Interviewer: The target is an ABM domain-containing protein from Alphaproteobacteria: MTAGREKAQRRGTERLGAAAFAITVAFELLEGAFPEFHRLVTENAALSVELEPDCLRFDVLTPADAAASSHVFLYEIYRDRAAFDLHLASDHFRQFDQRSRDLVISKTVVAYRVEENAKVREAT

The starting minibinder is: MKEKVLKLIKELMQEILPVIYELEKRGLKDLSKELRELNHRLFRLYVYVLVNEGDVTKEQIEEFKKIRKEAIEKLKKAYKEIKKQ

Here is the predicted structure of the unmutated complex.
């Protein structure tokens, strides 16, 4: 049972809040690694959105006050946890993870449950 | 149990991270890489525990304990090398 027993209570928000799964990833990069890392992560972001119907959003962010940075932040939204599992199994993610591994000092992941996000519905 | 394991993994990663920064600052790149690999294994474990619909598995707990033991040993080695400088 993917929804609670009171289905009528959830029908109005079913598409927006039903198990939607958000991930943030904060990277700290080794000195000089930004240009190569940026190319790799941008390719992964583009392929994720293009090849994964249930990858609803994949933003690549850098600090606004720097032209190049040792910090990169990702904001990703998936339809549910199973969609994120498929992302982790994808060829484009595996290539990104393998190729970027030696460029990174640290990565910090946080997972969120999406309670309300009207923009997410447009990506399906 | 899942929340406790996720917290413990994150705390260990956060304990390792400042040592990585110090090793990079001092040019101790081989030790830095060893610790970065442990944090990568912790990151992967964290993600798999996070997405698992059930509670954490016995195999996942044992993997965390193994990584933690390796981390303690590598951190001791790193502190010794840092003191030499």
């Amino acid at each position: 049972m993917t929804a609670g027993r009171e289905k009528a209570q959830r029908r109005g928000t079913e598409r927006l809040g039903a198990a939607a799964f958000a991930i943030t990833v904060a990277f700290e990069l080794l000195e000089g690694a930004f240009p190569e890392f940026h190319r790799l992560v941008t390719e992964n972001a583009a392929l994720s959105v293009e090849l994964e119907p249930d990858c609803l959003r994949f933003d690549v962010l850098t600090p606004a006050d720097a032209a190049a940075s040792s910090h990169v932040f990702l904001y990703e939204i998936y339809r549910d946890r199973a969609a994120f599992d498929l992302h982790l199994a994808s060829d484009h993610f595996r290539q990104f993870d393998q190729r970027s591994r030696d460029l990174v000092i640290s990565k910090t992941v946080v997972a969120y449950r999406v309670e309300e996000n009207a923009k997410v519905r447009e990506a399906t | 149990m899942k929340e406790k394991v996720l917290k413990l993994i994150k705390e260990l990663m956060q304990e390792i991270l400042p040592v990585i920064y110090e090793l990079e600052k001092r040019g101790l790149k081989d030790l830095s890489k060893e610790l970065r690999e442990l944090n990568h294994r912790l990151f992967r474990l964290y993600v798999y525990v996070l997405v698992n619909e059930g509670d954490v598995t016995k195999e996942q707990i044992e993997e965390f304990k193994k990584i933690r033991k390796e981390a303690i040993e590598k951190l001791k080695k790193a502190y010794k090398e840092i003191k030499k400088q």

Designer: All structures and binding changes here come from a model's prediction of each variant's interface, not from measurement.

Interviewer: What does changing the binder's arginine 36 to alanine do?

Designer: It ranks lower than the start. Helix 2 gives up a long, positive side chain, but neither design has a reliable placement on the target, so contacts cannot explain the drop.

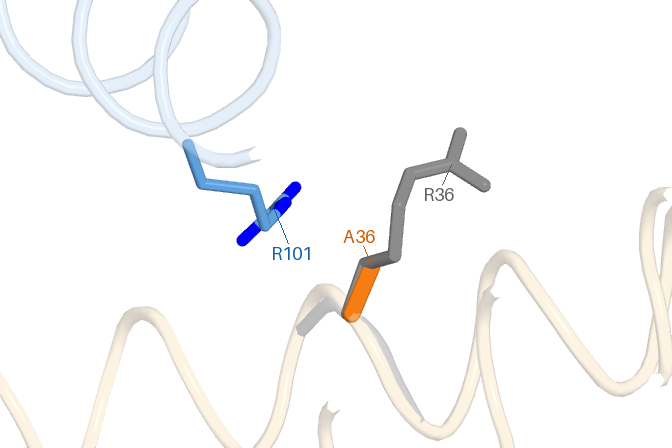
Arginine 36 to alanine near target Arg101, with the old binder overlaid on the new pose, the old side chain gray, the new orange and the target blue. In every panel, a dashed line is a polar contact in that particular model; only those that persist from model to model count as bonds in the text.

Interviewer: And tyrosine 21 to proline, in helix 1?

Designer: That is computed to be unfavorable. Proline may disturb the helix, though the binding geometry remains uncertain.

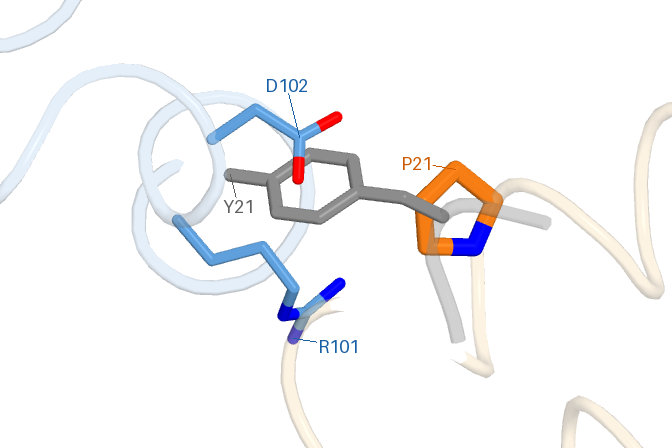
Tyrosine 21 to proline, overlaid in the new pose near target Arg101 and Asp102.

Interviewer: What about valine 47 to asparagine, in helix 2?

Designer: It is predicted to impair binding. A hydrophobic side chain becomes polar, but there are no dependable contacts to compare.

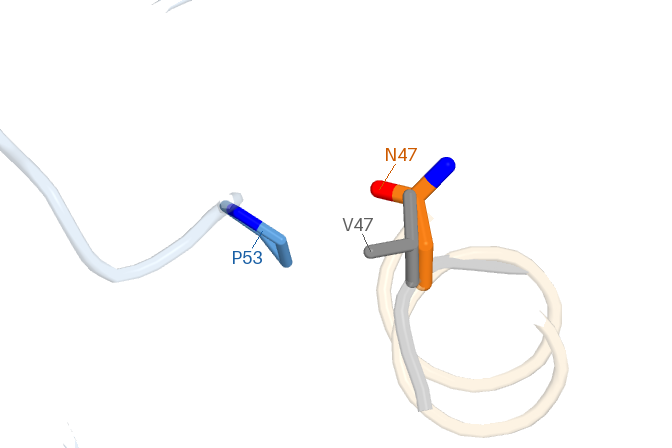
Valine 47 to asparagine, overlaid in the new pose near target Pro53.

Interviewer: One turn along, how does leucine 50 to glutamine fare?

Designer: It ranks lower. Losing nonpolar surface might matter, although this complex is also too uncertain to interpret.

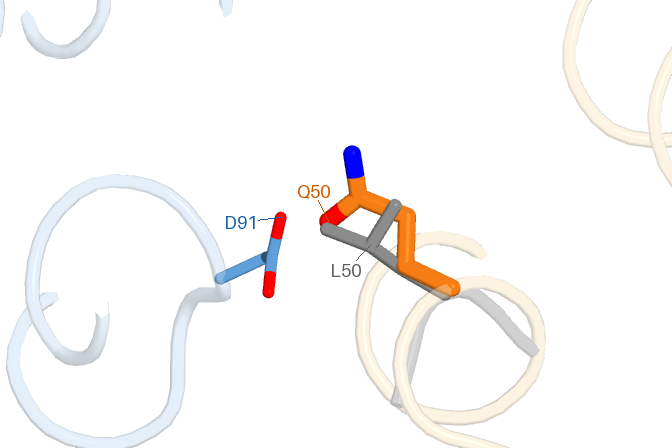
Leucine 50 to glutamine, overlaid in the new pose near target Asp91.

Interviewer: And tyrosine 21 to serine?

Designer: The edit is computed to be unfavorable, so the start remains the incumbent. Serine and proline both remove the ring, hinting that it is useful, but neither gives a trustworthy pose.

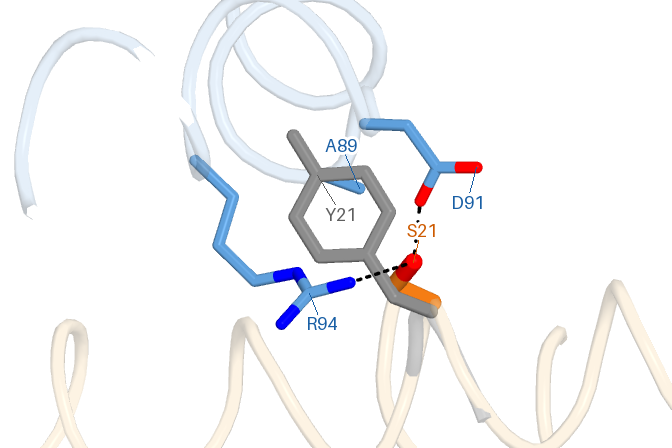
Tyrosine 21 to serine, overlaid in the new pose near target Ala89, Asp91 and Arg94.

Interviewer: What happens with tyrosine 46 to glutamate, in helix 2?

Designer: It is predicted to improve binding and becomes the incumbent. The binder now takes a defined position, with Glu46 against Val109 on a target strand. Perhaps glutamate's slimmer stem fits where a ring cannot, leaving its charge exposed to water.

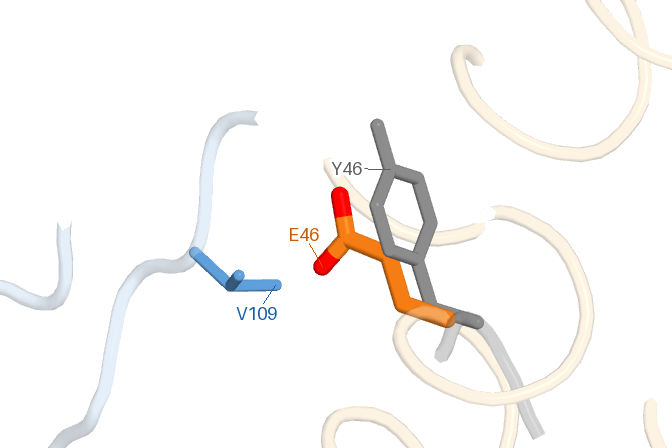
Tyrosine 46 to glutamate beside target Val109.

Interviewer: On that background, how about histidine 40 to arginine?

Designer: It ranks far lower. His40, in helix 2, rests against target Arg101 and hydrogen-bonds to target Lys107; with arginine, the placement becomes unreliable. A longer, positive side chain probably suits those positive neighbors poorly.

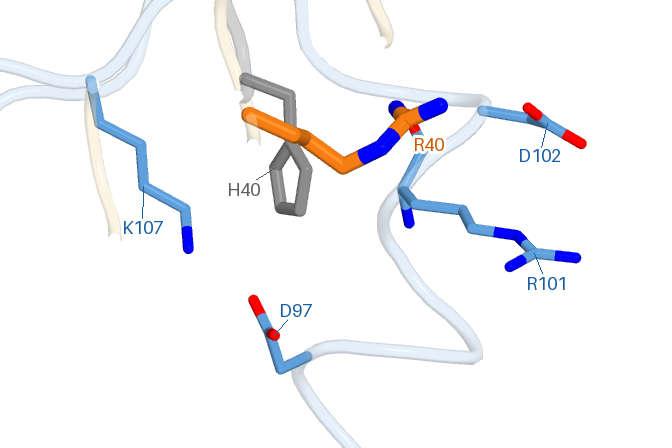
Histidine 40 to arginine with target Asp97, Arg101, Asp102 and Lys107.

Interviewer: And valine 51 to phenylalanine, at the end of helix 2?

Designer: That is computed to be strongly unfavorable. Val51 packs against target Phe84, while the variant has no convincing pose. The space may be too tight for another ring.

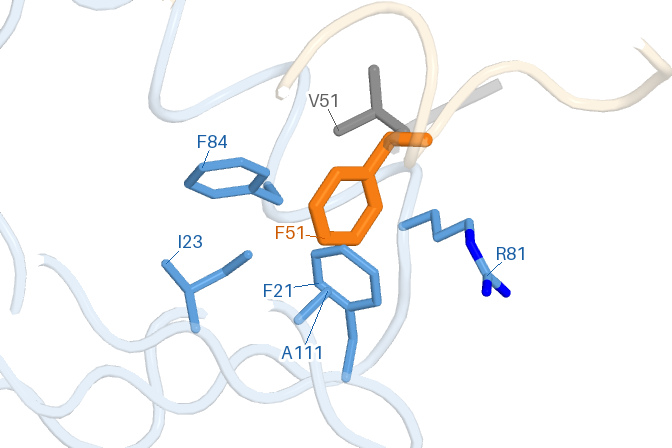
Valine 51 to phenylalanine, overlaid on the earlier pose near target Phe21, Arg81, Phe84 and Ala111.

Interviewer: What does asparagine 52 to serine do in the adjoining loop?

Designer: It ranks higher, so Ser52 joins Glu46 in the incumbent. Asn52 only grazes target Arg81, and serine makes no lasting target contact. The contacts leave this gain unexplained.

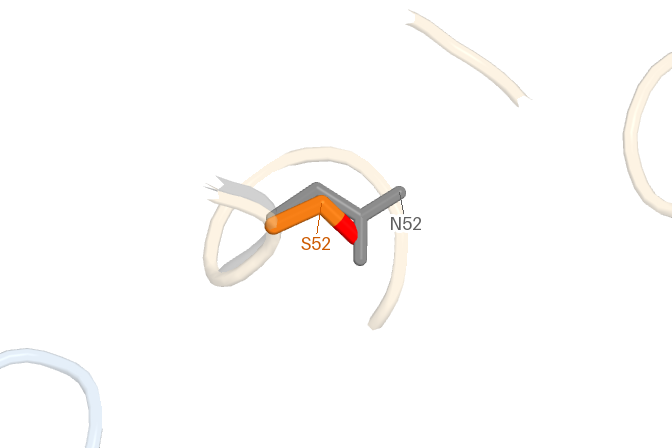
Asparagine 52 to serine, with no target residue close enough to draw.

Interviewer: How about leucine 50 to valine?

Designer: Binding is predicted to be impaired. Both residues hydrogen-bond through the backbone to target Arg81 and touch target Ala111, but the shorter valine no longer reaches target Val109. Binder Lys10 also loses its hydrogen bond to that residue's backbone, and binder Arg36 leaves target Ile105. A new salt bridge from binder Glu37 to target Arg101 apparently does not compensate.

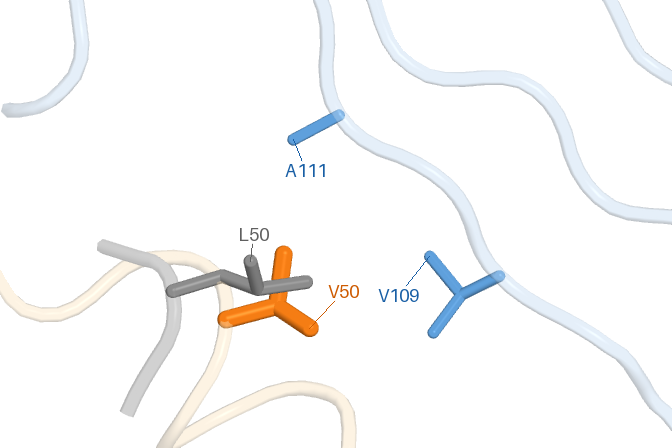
Leucine 50 to valine beside target Val109 and Ala111.

Interviewer: And arginine 36 to lysine?

Designer: It ranks far lower. Arg36 lies against target Ile105, whereas lysine leaves the binder's position in doubt. Positive charge alone seems insufficient, and arginine's broad, flat tip may matter.

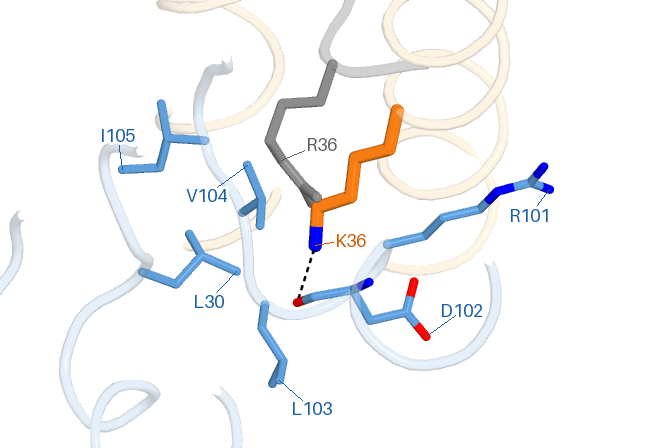
Arginine 36 to lysine near target Leu30, Arg101, Asp102 and Ile105.

Interviewer: What comes of glutamate 46 to tryptophan?

Designer: It is predicted to impair binding severely. The defined pose, with Glu46 on target Val109, is lost. Tyrosine also ranks below glutamate here, suggesting that large aromatics fit badly.

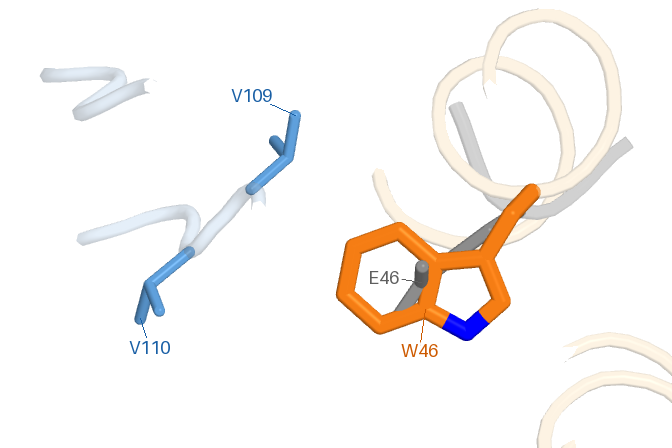
Glutamate 46 to tryptophan beside target Val109 and Val110.

Interviewer: What about arginine 36 to phenylalanine?

Designer: This trial is computed to be highly unfavorable. A ring might seem suited to replacing arginine against target Ile105, yet no reliable complex emerges. Alanine, lysine and phenylalanine all fall short, so arginine's combination of reach, shape and polarity may count.

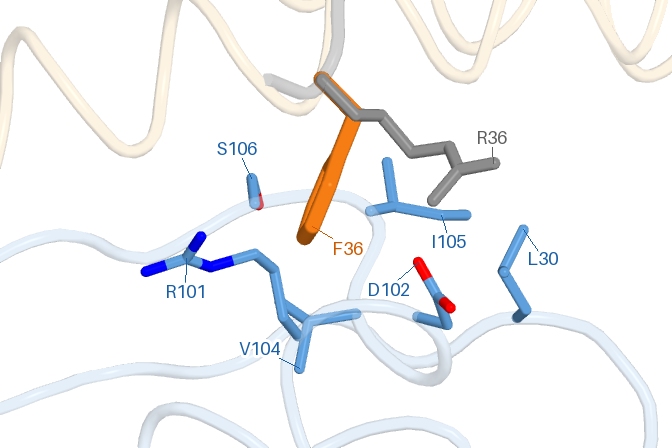
Arginine 36 to phenylalanine, overlaid on the earlier pose near target Leu30, Arg101, Asp102 and Ile105.

Interviewer: And arginine 44 to methionine, in helix 2?

Designer: It is predicted to improve binding greatly, and the incumbent takes on Met44. Arg44 forms a salt bridge with target Asp97 but sits near the positive target Arg101. Methionine instead packs against target Phe93, plausibly trading repulsion for a hydrophobic fit. Binder Phe43 and Val51 gain contacts with target Thr108 and Asp85, respectively. Meanwhile, binder His40 loses its hydrogen bond to target Lys107, and binder Arg36 leaves target Ile105, so that packing alone probably does not explain the value of Arg36.

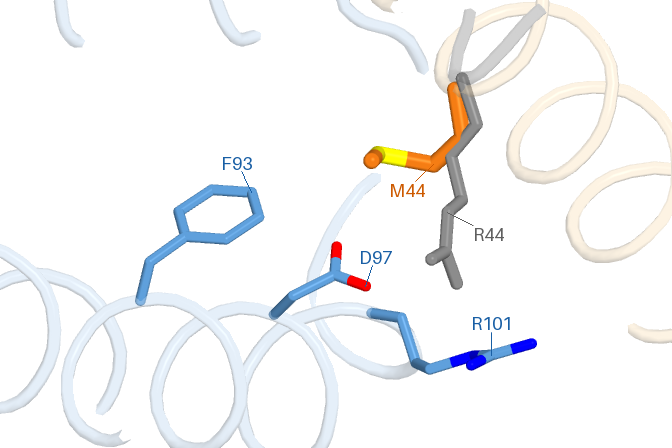
Arginine 44 to methionine with target Phe93, Asp97 and Arg101.

Interviewer: With Met44 present, what does histidine 40 to arginine do?

Designer: It again ranks far lower. His40 now hydrogen-bonds to target Asp97 and nestles against it and target Arg101 and Lys107. Arginine makes a salt bridge with Asp97 but brings like charge close to Arg101, and binder Glu53 stops packing against target Arg81. As at position 44, repulsion may outweigh the salt bridge.

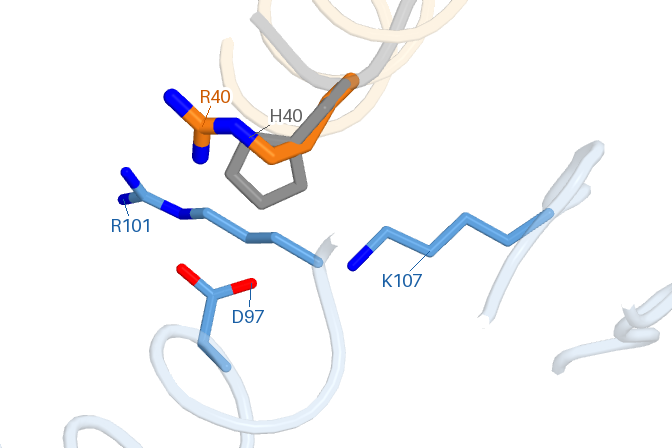
Histidine 40 to arginine with target Asp97, Arg101 and Lys107.

Interviewer: How does serine 52 to aspartate compare?

Designer: It is computed to be unfavorable. In this background, either residue only brushes target Arg81. Binder His40 regains its hydrogen bond to target Lys107, but binder Glu53 loses its packing against Arg81. Adjacent negative charges might shift the loop.

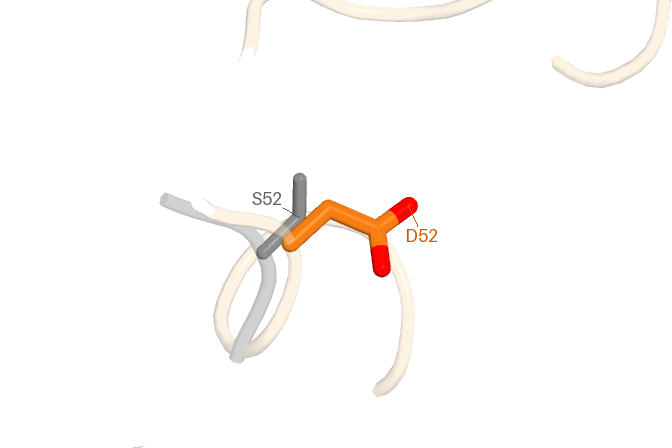
Serine 52 to aspartate, with no target residue close enough to draw.

Interviewer: And leucine 17 to glutamine, in helix 1?

Designer: It ranks lower. Glutamine keeps leucine's contact with target Ser106 and adds a hydrogen bond to it, while binder Ile20 and Arg36 gain contacts with target Ile105. However, binder Phe43 loses target Thr108. That loss, or the cost of taking an amide out of water, may outweigh the gains.

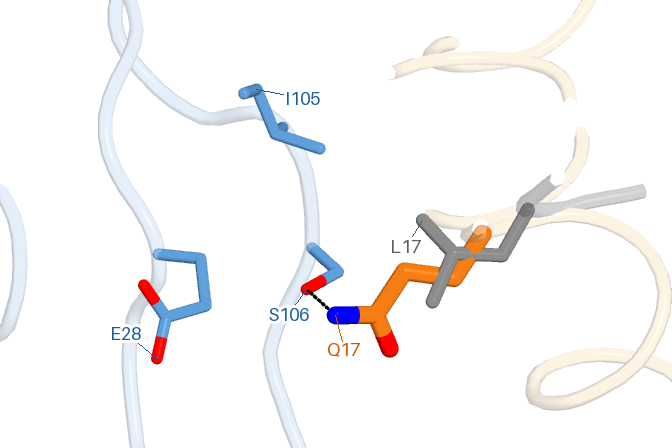
Leucine 17 to glutamine near target Glu28, Ile105 and Ser106.

Interviewer: Which design is best overall?

Designer: The incumbent carrying Met44, Glu46 and Ser52, which ranks far higher than the start and has a confidently predicted interface: MKEKVLKLIKELMQEILPVIYELEKRGLKDLSKELRELNHRLFMLEVYVLVSEGDVTKEQIEEFKKIRKEAIEKLKKAYKEIKKQ

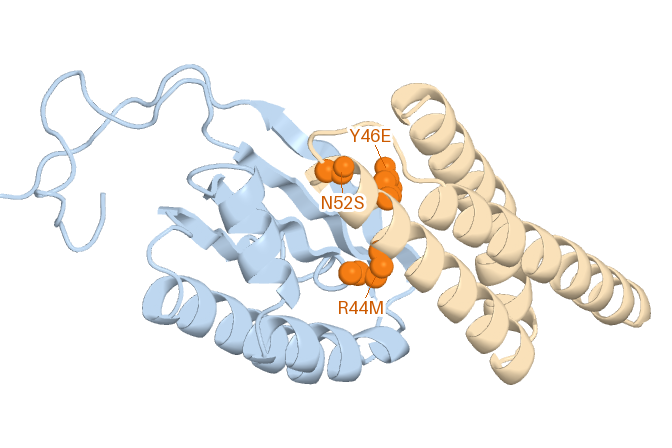
The final complex, with the target pale blue, the binder pale orange and side chains that differ from the start as orange spheres.

Interviewer: What does this target want from a binder?

Designer: The predictions favor a largely hydrophobic face on helix 2. Binder Phe43 covers target Val25 and Lys107 through Val109, and Met44 meets target Phe93. Binder Val47, Tyr48 and Val51 cover the patch around target Phe84 and Leu88, while Leu50 has the length to span target Val109 and Ala111.

Around that core, they favor histidine at 40 beside target Asp97, glutamate at 46, arginine at 36 and a small, neutral serine at 52. Binder Glu53 forms a salt bridge with target Arg81. From helix 1, Lys10 and Tyr21 hydrogen-bond to the target's Val109 backbone and Glu28, respectively, while Leu17 and Glu24 rest on target Ser106 and Leu30.

They disfavor arginine at binder positions 40 and 44, near target Arg101, as well as large aromatics at 36, 46 and 51 and polar amides at 17, 47 and 50. An extra salt bridge or hydrogen bond does not by itself mean better predicted binding.